Mutational analysis of a minibinder against a STAS/SEC14 domain protein

The target is a STAS/SEC14 domain-containing protein from Acidobacteriota.

Target sequence: MTAGGSSSGKSLDDRLHFIKHKGHAVYLIDFSHCTAKEMLLLLDLVRADVARHAPGSVLTLADFTGAHVDKAVATKIKQVLTLDRPYVKRSAWVGTEGLPHVFYENFKSFSQRDFPTFKTREEAMDWLAAE

Starting binder sequence: PPYPKTLAQFEARLERLLQFLFANGLFDRDEEDGLANATPEQRAAYAEAKRVLADYYRYVMEELGQ

Folding the sequences together gives this model.
Amino acid sequence: MTAGGSSSGKSLDDRLHFIKHKGHAVYLIDFSHCTAKEMLLLLDLVRADVARHAPGSVLTLADFTGAHVDKAVATKIKQVLTLDRPYVKRSAWVGTEGLPHVFYENFKSFSQRDFPTFKTREEAMDWLAAE
Amino acid sequence: PPYPKTLAQFEARLERLLQFLFANGLFDRDEEDGLANATPEQRAAYAEAKRVLADYYRYVMEELGQ
Repeated sequence: MTAGGSSSGKSLDDRLHFIKHKGHAVYLIDFSHCTAKEMLLLLDLVRADVARHAPGSVLTLADFTGAHVDKAVATKIKQVLTLDRPYVKRSAWVGTEGLPHVFYENFKSFSQRDFPTFKTREEAMDWLAAE
Repeated sequence: PPYPKTLAQFEARLERLLQFLFANGLFDRDEEDGLANATPEQRAAYAEAKRVLADYYRYVMEELGQ
């Protein structure tokens, strides 16, 4: 049974979990093809998951492919990125081609964080695992 | 209310400050554009949010990051 009623048929566990990559734990945040409503739910869960870990310890990979990021979702993203900042070591994003550039720039400037973008999850995970 | 001293208190204060700033459009623009038309109350909330955020980051890194 999928929790959260994902429109793509993905369960919450499919969307939010740790992946072992080259000796590192990478927290996958799969926003792919989410509706705005699903994005808001996932963002609350992401905040709770990340805050369970030691400060400065979490590697995150966020996939925005086909995600519906309206103004309300963008606002929620800014809030979560701001509160997550002290827990996250590095963040990498993929699937950002459909994300309005102004939203992406605002996410970086407001949170005072960097979110390098990559074409594939594998490239992003390789970068996250590199010291 | 007293200045935050615990993680829960920092998070509650920031949630309220950020909600106020969001409702007034201050997060949709860069700092200069957002503050150009801000009321004194909005400017004060923005300044408090930045101060509380800095203390929150320090608290998490120093008190929880053993």

All structures and binding changes described here are computed predictions, not measurements.

Variant 1. D28Q/A49F alters two positions of the starting binder. Loop residue Asp28 lies against target Lys71 and forms a salt bridge with target Lys78, while Ala49, in helix 2, makes no consistent contact. Once D28Q/A49F is introduced, the predicted interaction strengthens, and this variant becomes the parent. Gln28 only grazes target Asn106, and Phe49 grazes target Thr82. Elsewhere, binder Glu11, Leu18 and Phe22 gain contacts with target Arg47, Gln79 and Phe110, respectively, while binder Leu64 leaves target Pro55. The new ring may help seat helix 1, although this comparison alone cannot separate the two mutations.

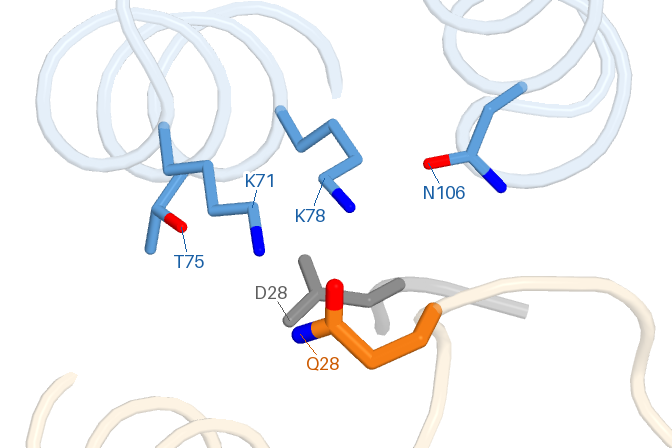
D28Q is shown with the old side chain in gray, the new one in orange, and target Lys71, Thr75, Lys78 and Asn106 in blue. These views use one predicted model apiece and draw its polar contacts as dashes; the discussion ignores those that don't recur across predictions.

Variant 2. G65F replaces a loop glycine near the binder's C terminus that lightly touches target Pro55. Following G65F, the complex shows impaired predicted binding, and the parent is kept. Phe65 rests on target Ala54 and Pro55, but binder Phe22 loses its contact with target Gln79. A bulky group at this edge may shift the binder enough to disturb packing farther away.

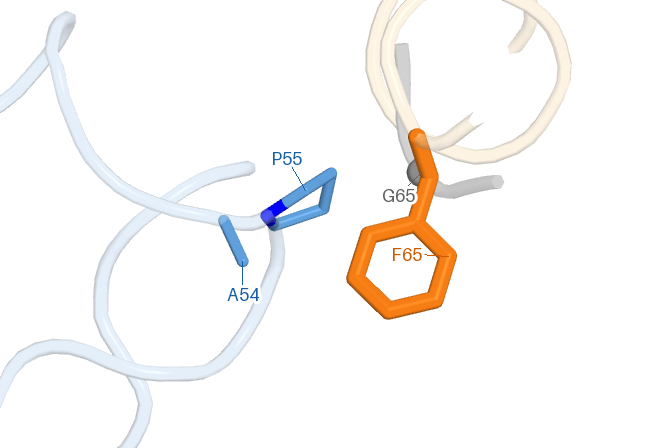
G65F is shown with target Ala54 and Pro55.

Variant 3. E15Y/V60A changes both binder helices. Glu15, in helix 1, brushes target Arg47 and Leu83, and Val60, in helix 2, nestles against target Pro55, Pro86 and Tyr87. For this variant, the predicted strength of binding shrinks sharply, and neither mutation is retained. Tyr15 just reaches Leu83, and Ala60 keeps only Pro86. Binder Leu53 and Met61 also lose their packing, although Glu11 and Leu64 of the binder gain contacts. Alanine probably underfills the nonpolar patch around the target's prolines, but Tyr15 may share responsibility.

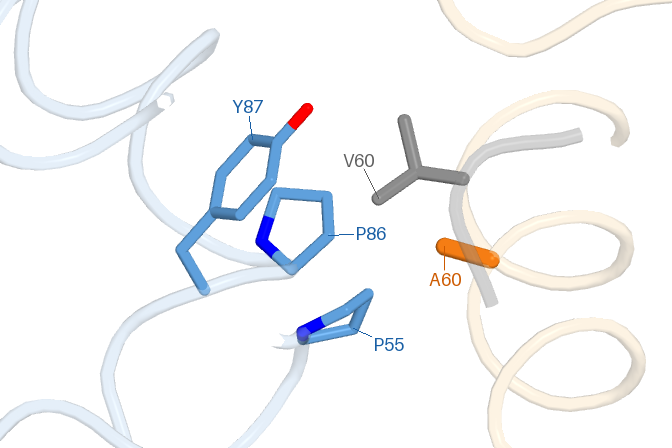
V60A is shown with target Pro55, Pro86 and Tyr87.

Variant 4. Y56R replaces a helix 2 tyrosine that lies against target Leu83 and Pro86 and hydrogen-bonds to the Leu83 backbone. Its predicted effect on binding is strongly unfavorable, so the parent stands. The binder can no longer be placed reliably on the target, leaving no new contacts to interpret. A flexible, positively charged side chain is plausibly a poor substitute for a ring on this nonpolar surface.

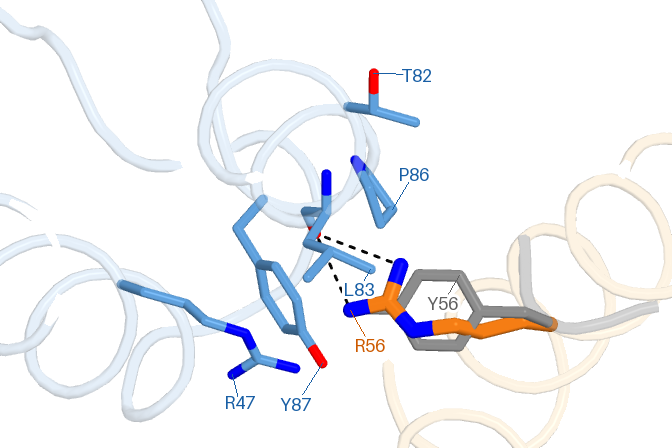
Y56R is shown with target Arg47, Thr82, Leu83, Pro86 and Tyr87.

Variant 5. L14I/F49L exchanges two hydrophobic binder residues: Leu14, in helix 1, which rests on target Leu83, and Phe49, which grazes target Thr82. Once the pair is introduced, the modelled interaction weakens greatly, and the variant is set aside. Ile14 still meets Leu83, whereas Leu49 has no stable partner on the target. So small a change in contacts hardly explains so large a loss. Isoleucine's branching near the helix backbone, the reduced bulk at position 49, or both may be responsible.

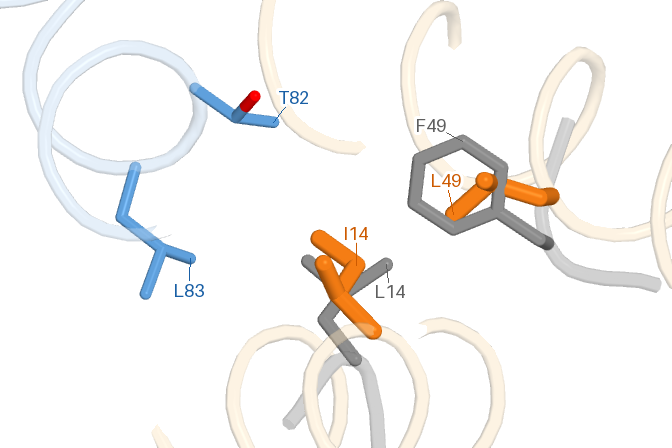
L14I/F49L is shown with target Thr82 and Leu83.

Variant 6. F22V removes a helix 1 ring that contacts target Thr75, Lys78, Gln79 and Phe110. Following F22V, the complex is predicted to bind less well, and Phe22 stays. Val22 keeps only Thr75 and Phe110, and binder Arg29 loses a backbone hydrogen bond to target Asn106. The branched shape of valine may fit this site awkwardly, though the lost contacts alone do not establish the cause.

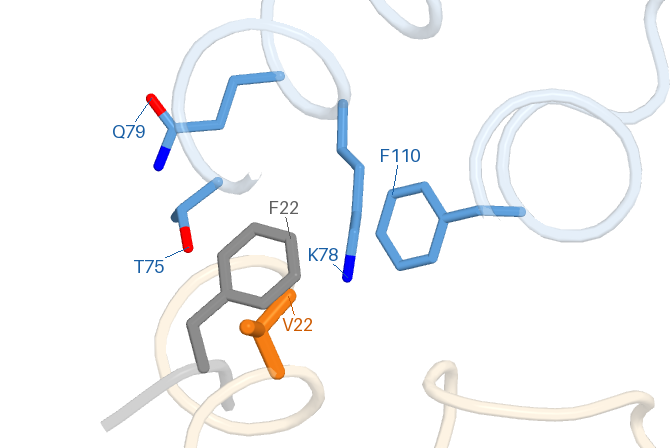
F22V is shown with target Thr75, Lys78, Gln79 and Phe110.

Variant 7. E15I/F22I places two isoleucines in helix 1. In the parent, Glu15 lightly touches target Arg47 and Leu83, and Phe22 spans target Thr75, Lys78, Gln79 and Phe110. For this variant, the expected strength of binding falls steeply, and the parent is unchanged. No dependable bound arrangement emerges. Two β-branched residues may strain the helix or its fit to the target, but their effects cannot be told apart.

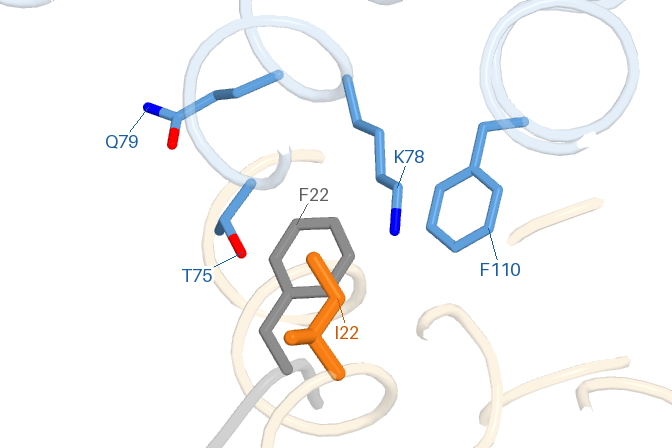
F22I is shown with target Thr75, Lys78, Gln79 and Phe110.

Variant 8. Q28D returns aspartate to the binder's loop, where Gln28 makes only glancing contact with target Asn106. The predicted effect on binding is favorable, and this variant becomes the parent. Asp28 forms a salt bridge with target Lys71, which probably outweighs the loss of the backbone hydrogen bond between binder Arg29 and Asn106. The new parent differs from the starting binder only by A49F, so the net improvement to this point can be assigned to Phe49.

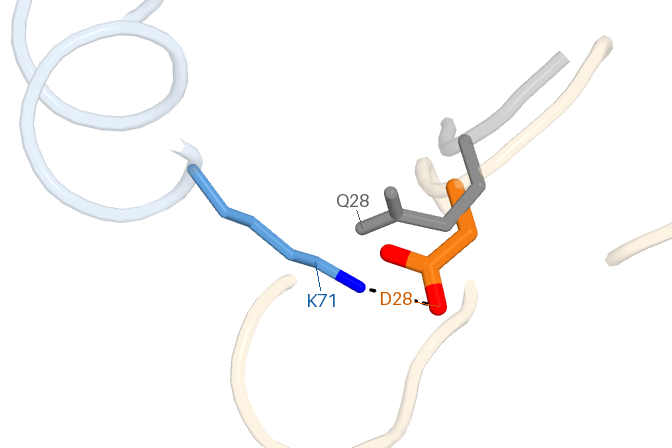
Q28D is shown with target Lys71.

Variant 9. F27D/L53E replaces two hydrophobic binder residues with acids. Phe27, in the loop, leans on target Phe110, and Leu53, in helix 2, on target Thr82. Once F27D/L53E is introduced, the predicted interaction strengthens, and both mutations pass into the parent. Asp27 still touches Phe110 and adds a salt bridge with target Lys78 and a backbone hydrogen bond to target Asn106, while Glu53 stays against Thr82. Binder Leu18 and Phe49 now settle onto Thr82, and Phe49 also reaches Phe110, although binder Tyr57 loses its hydrogen bond to the Thr82 backbone. Charge pairing and closer packing probably both help, but neither mutation is tested alone.

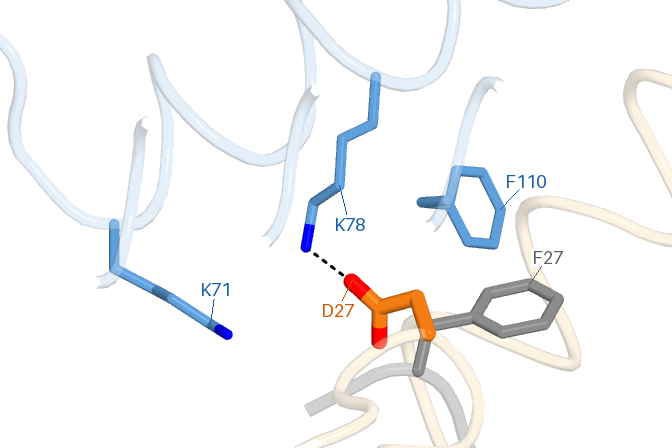
F27D is shown with target Lys71, Lys78 and Phe110.

Variant 10. R29E reverses the charge of a binder loop residue that has no lasting contact with the target. Following R29E, the complex shows essentially unchanged predicted binding, and the mutation is not carried forward. Glu29 merely skims target Val102 and Asn106. Unlike the two acids preceding it in the loop, it finds no lysine partner, which may be why its charge matters little.

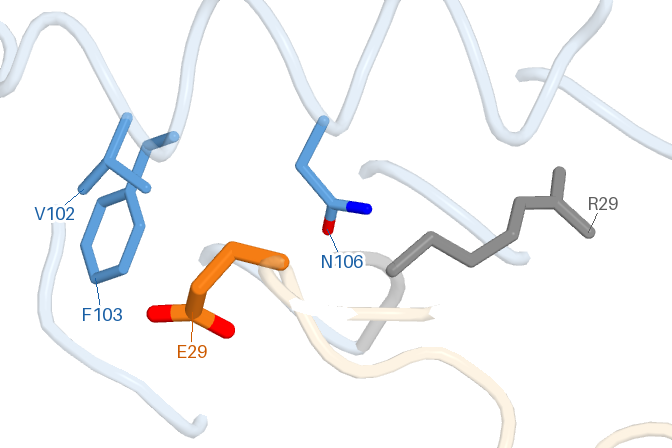
R29E is shown with target Val102, Phe103 and Asn106, with the parent superimposed on the variant's pose.

Variant 11. L14G removes the helix 1 side chain that rests on target Leu83. For the L14G variant, the computed strength of binding shrinks drastically, and Leu14 is kept. The prediction yields no trustworthy placement of the binder. Glycine both removes a hydrophobic contact and makes a helix more flexible. Together with L14I/F49L, this result suggests that the size and shape of leucine matter here.

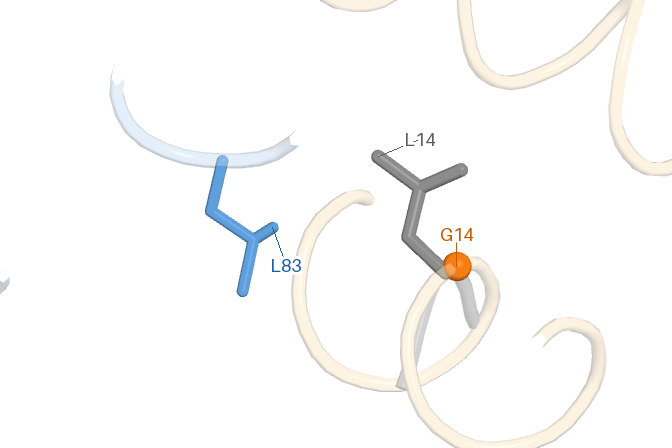
L14G is shown with target Leu83, with the variant superimposed on the parent's pose.

Variant 12. E15V/R29Y changes binder Glu15, which now forms a salt bridge with target Arg47, and binder Arg29, which has no regular partner. The predicted effect on binding is neutral, and the parent remains. Val15 only brushes target Gln79 and Leu83, Tyr29 makes no persistent contact, and binder Lys50 gains a hydrogen bond to target Gln112. The salt bridge appears dispensable, perhaps because water competes for its charges or because the new hydrogen bond compensates.

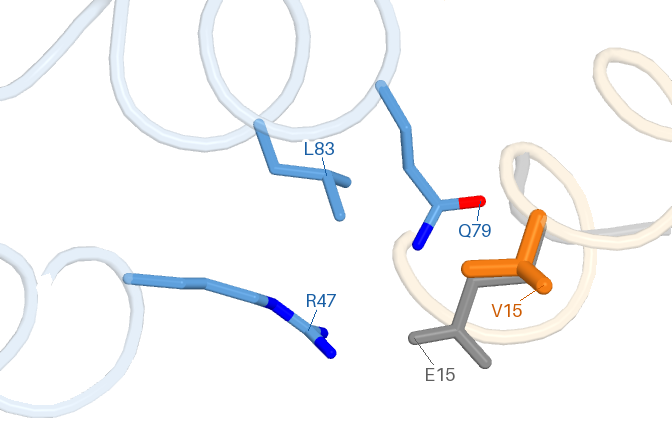
E15V is shown with target Arg47, Gln79 and Leu83.

Variant 13. D27R/V60L alters the binder's loop and helix 2. Asp27 pairs with target Lys78 and contacts target Asn106 and Phe110, while Val60 fits against target Pro55, Pro86 and Tyr87. Once both mutations are introduced, the predicted interaction weakens severely, and both are discarded. The bound geometry is too uncertain to read. Arginine could be repelled by the target's lysines, and leucine could crowd the site that valine fills; either might account for the loss.

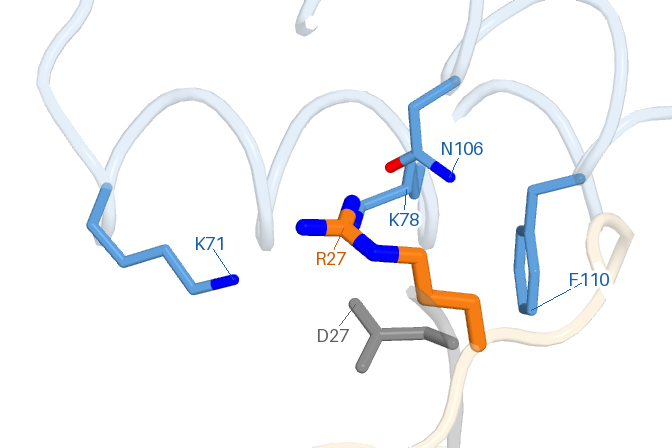
D27R is shown with target Lys71, Lys78, Asn106 and Phe110, with the variant superimposed on the parent's pose.

Variant 14. G65A adds a methyl group to the binder glycine that grazes target Pro55. Following G65A, modelled binding is about the same, so the parent keeps glycine. Ala65 makes fuller contact with Pro55 to no evident benefit. Taken with G65F, this suggests that the edge of the interface accepts a small side chain more readily than a large one.

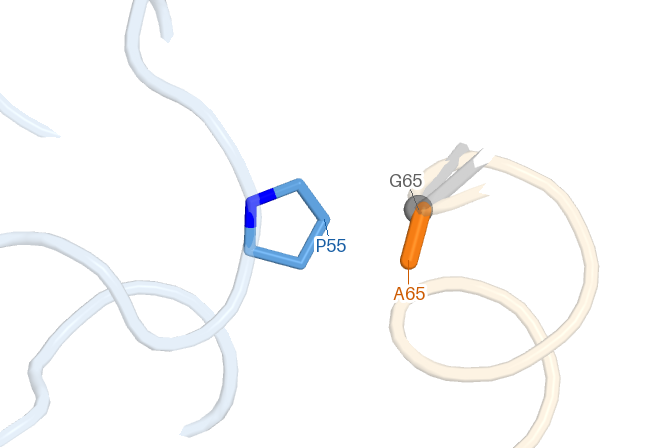
G65A is shown with target Pro55.

Variant 15. F22I/F49A removes two binder rings. Phe22 contacts target Thr75, Lys78, Gln79 and Phe110, and Phe49 contacts target Thr82 and Phe110. For this variant, the predicted strength of binding shrinks, and the parent is retained. Ile22 loses Gln79 and Ala49 loses both partners, although binder Glu53 gains a salt bridge with target Arg85. The decline is consistent with the earlier benefit of Phe49, but Ile22 may also contribute.

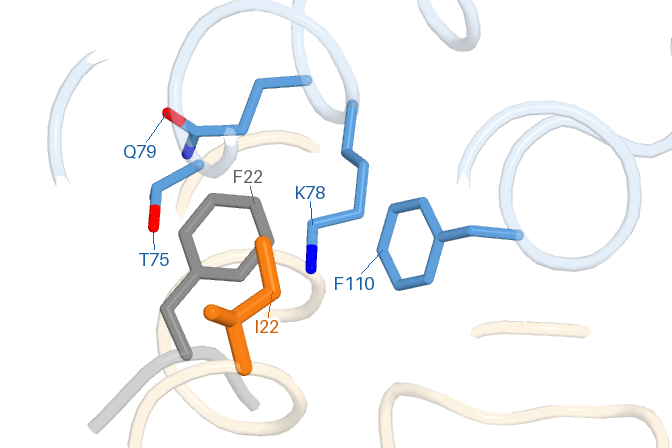
F22I is shown with target Thr75, Lys78, Gln79 and Phe110.

Variant 16. F22G deletes the whole binder side chain lying across target Thr75, Lys78, Gln79 and Phe110. Its effect on binding is predicted to be neutral, and the parent is not replaced. Gly22 scarcely reaches Thr75, but binder Asp27 gains packing and a backbone hydrogen bond with Lys78. The loop may compensate by drawing closer to the target, an adjustment that valine or isoleucine might obstruct. Side-chain size alone therefore does not explain the results at position 22.

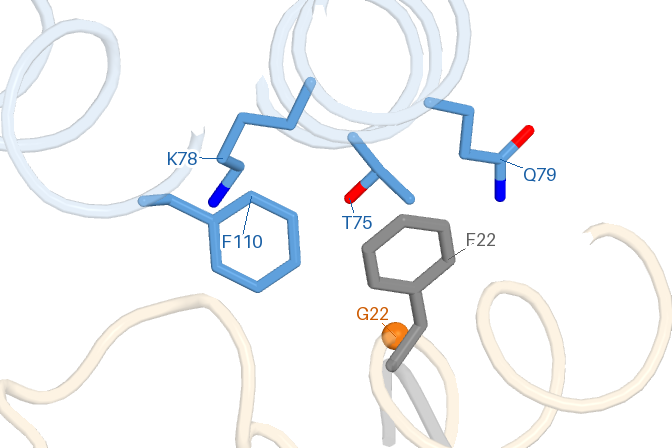
F22G is shown with target Thr75, Lys78, Gln79 and Phe110.

Variant 17. L18Q/M61Y brings polar groups into both binder helices. Leu18 sits against target Gln79, Thr82 and Phe110, and Met61 against target Pro55 and Pro86. Once the pair is introduced, the computed interaction weakens, and neither mutation is adopted. Gln18 keeps Gln79 and hydrogen-bonds to Thr82 but loses Phe110. Tyr61 keeps both prolines and adds a hydrogen bond to the Pro86 backbone. The new bonds may not repay the cost of removing polar groups from water, though the share of each mutation is unknown.

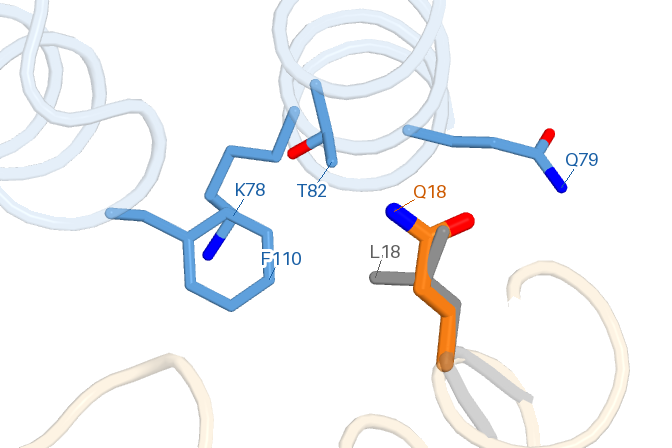
L18Q is shown with target Lys78, Gln79, Thr82 and Phe110.

Variant 18. Y56H substitutes a smaller ring for the binder tyrosine that covers target Leu83 and Pro86 and hydrogen-bonds to the Leu83 backbone. Following Y56H, the complex shows little change in predicted binding, and Tyr56 remains. His56 touches only Pro86. Binder Glu53, Tyr57 and Met61 also give up some packing, while binder Glu11 comes to rest on Leu83. The contrast with Y56R suggests that a largely uncharged ring matters more here than the hydrogen bond.

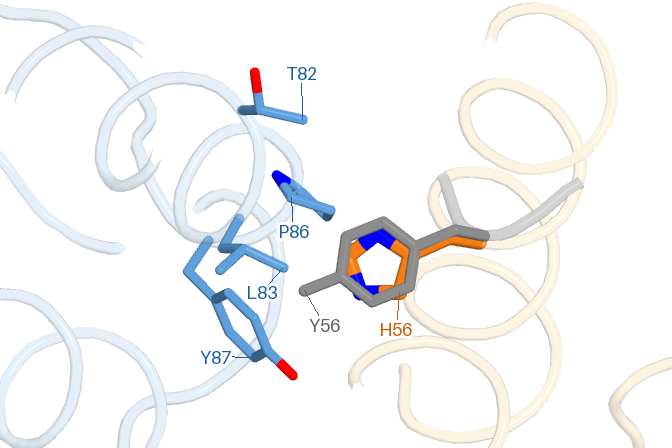
Y56H is shown with target Thr82, Leu83, Pro86 and Tyr87.

Variant 19. F22L/E63Y changes binder Phe22, which contacts target Thr75, Lys78, Gln79 and Phe110, and Glu63, a helix 2 residue with no sustained target contact. For this variant, the expected strength of binding declines, and the parent is kept. Leu22 holds only Thr75 and Gln79, Tyr63 finds no partner, and binder Glu11 gains a salt bridge with target Arg47. Leucine may occupy the site without matching the ring's reach, although an indirect effect of Tyr63 cannot be excluded.

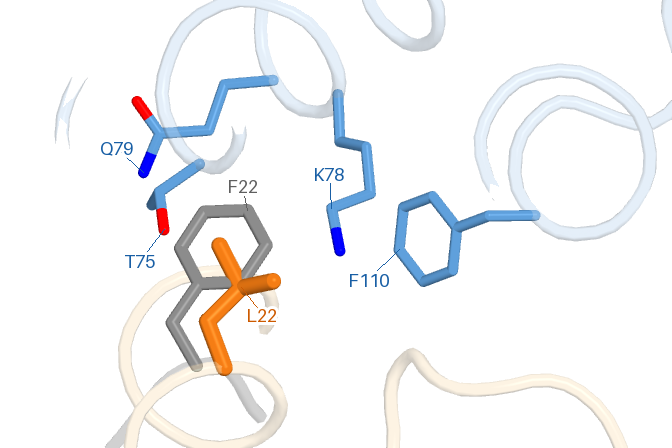
F22L is shown with target Thr75, Lys78, Gln79 and Phe110.

The best design overall is variant 9, which carries F27D/A49F/L53E relative to the starting binder. Its predicted binding ranks far above that of the start, and its interface is modelled with confidence.

Final binder sequence: PPYPKTLAQFEARLERLLQFLFANGLDDRDEEDGLANATPEQRAAYAEFKRVEADYYRYVMEELGQ

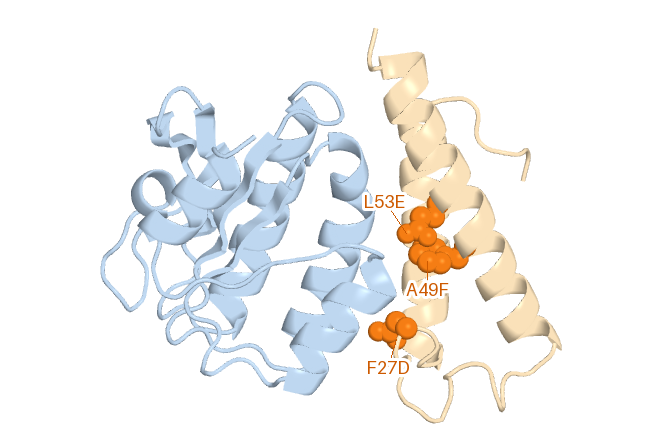
The final complex is shown with the target in pale blue, the binder in pale orange, and the side chains that differ from the start as orange spheres.

The predictions favor a binder that lays a mostly hydrophobic face of two helices on this target. In helix 1, Leu14 covers target Leu83, Leu18 spans target Gln79, Thr82 and Phe110, and Leu21 and Phe22 also gather around Phe110. In helix 2, phenylalanine is favored at position 49, against target Thr82 and Phe110. A ring at binder position 56, either tyrosine or histidine, suits target Pro86. Binder Tyr57, Val60 and Met61 complete the cover of the target's Pro55, Pro86 and Tyr87 patch.

The predictions also favor acidic loop residues at binder positions 27 and 28, near target Lys78 and Lys71, although the gain with Asp27 is seen only together with Glu53. Binder position 29 tolerates varied side chains, position 15 accepts valine, and position 65 is best kept small.

The single changes to avoid, according to the predictions, are glycine at binder position 14, arginine at 56, phenylalanine at 65 and valine at 22. Every variant with a branched aliphatic residue at 22 fares worse, even though glycine is tolerated there. Paired mutations argue less directly against isoleucine at 14, glutamine at 18, a positive charge at 27, a smaller residue at 49, and either shrinking or enlarging Val60.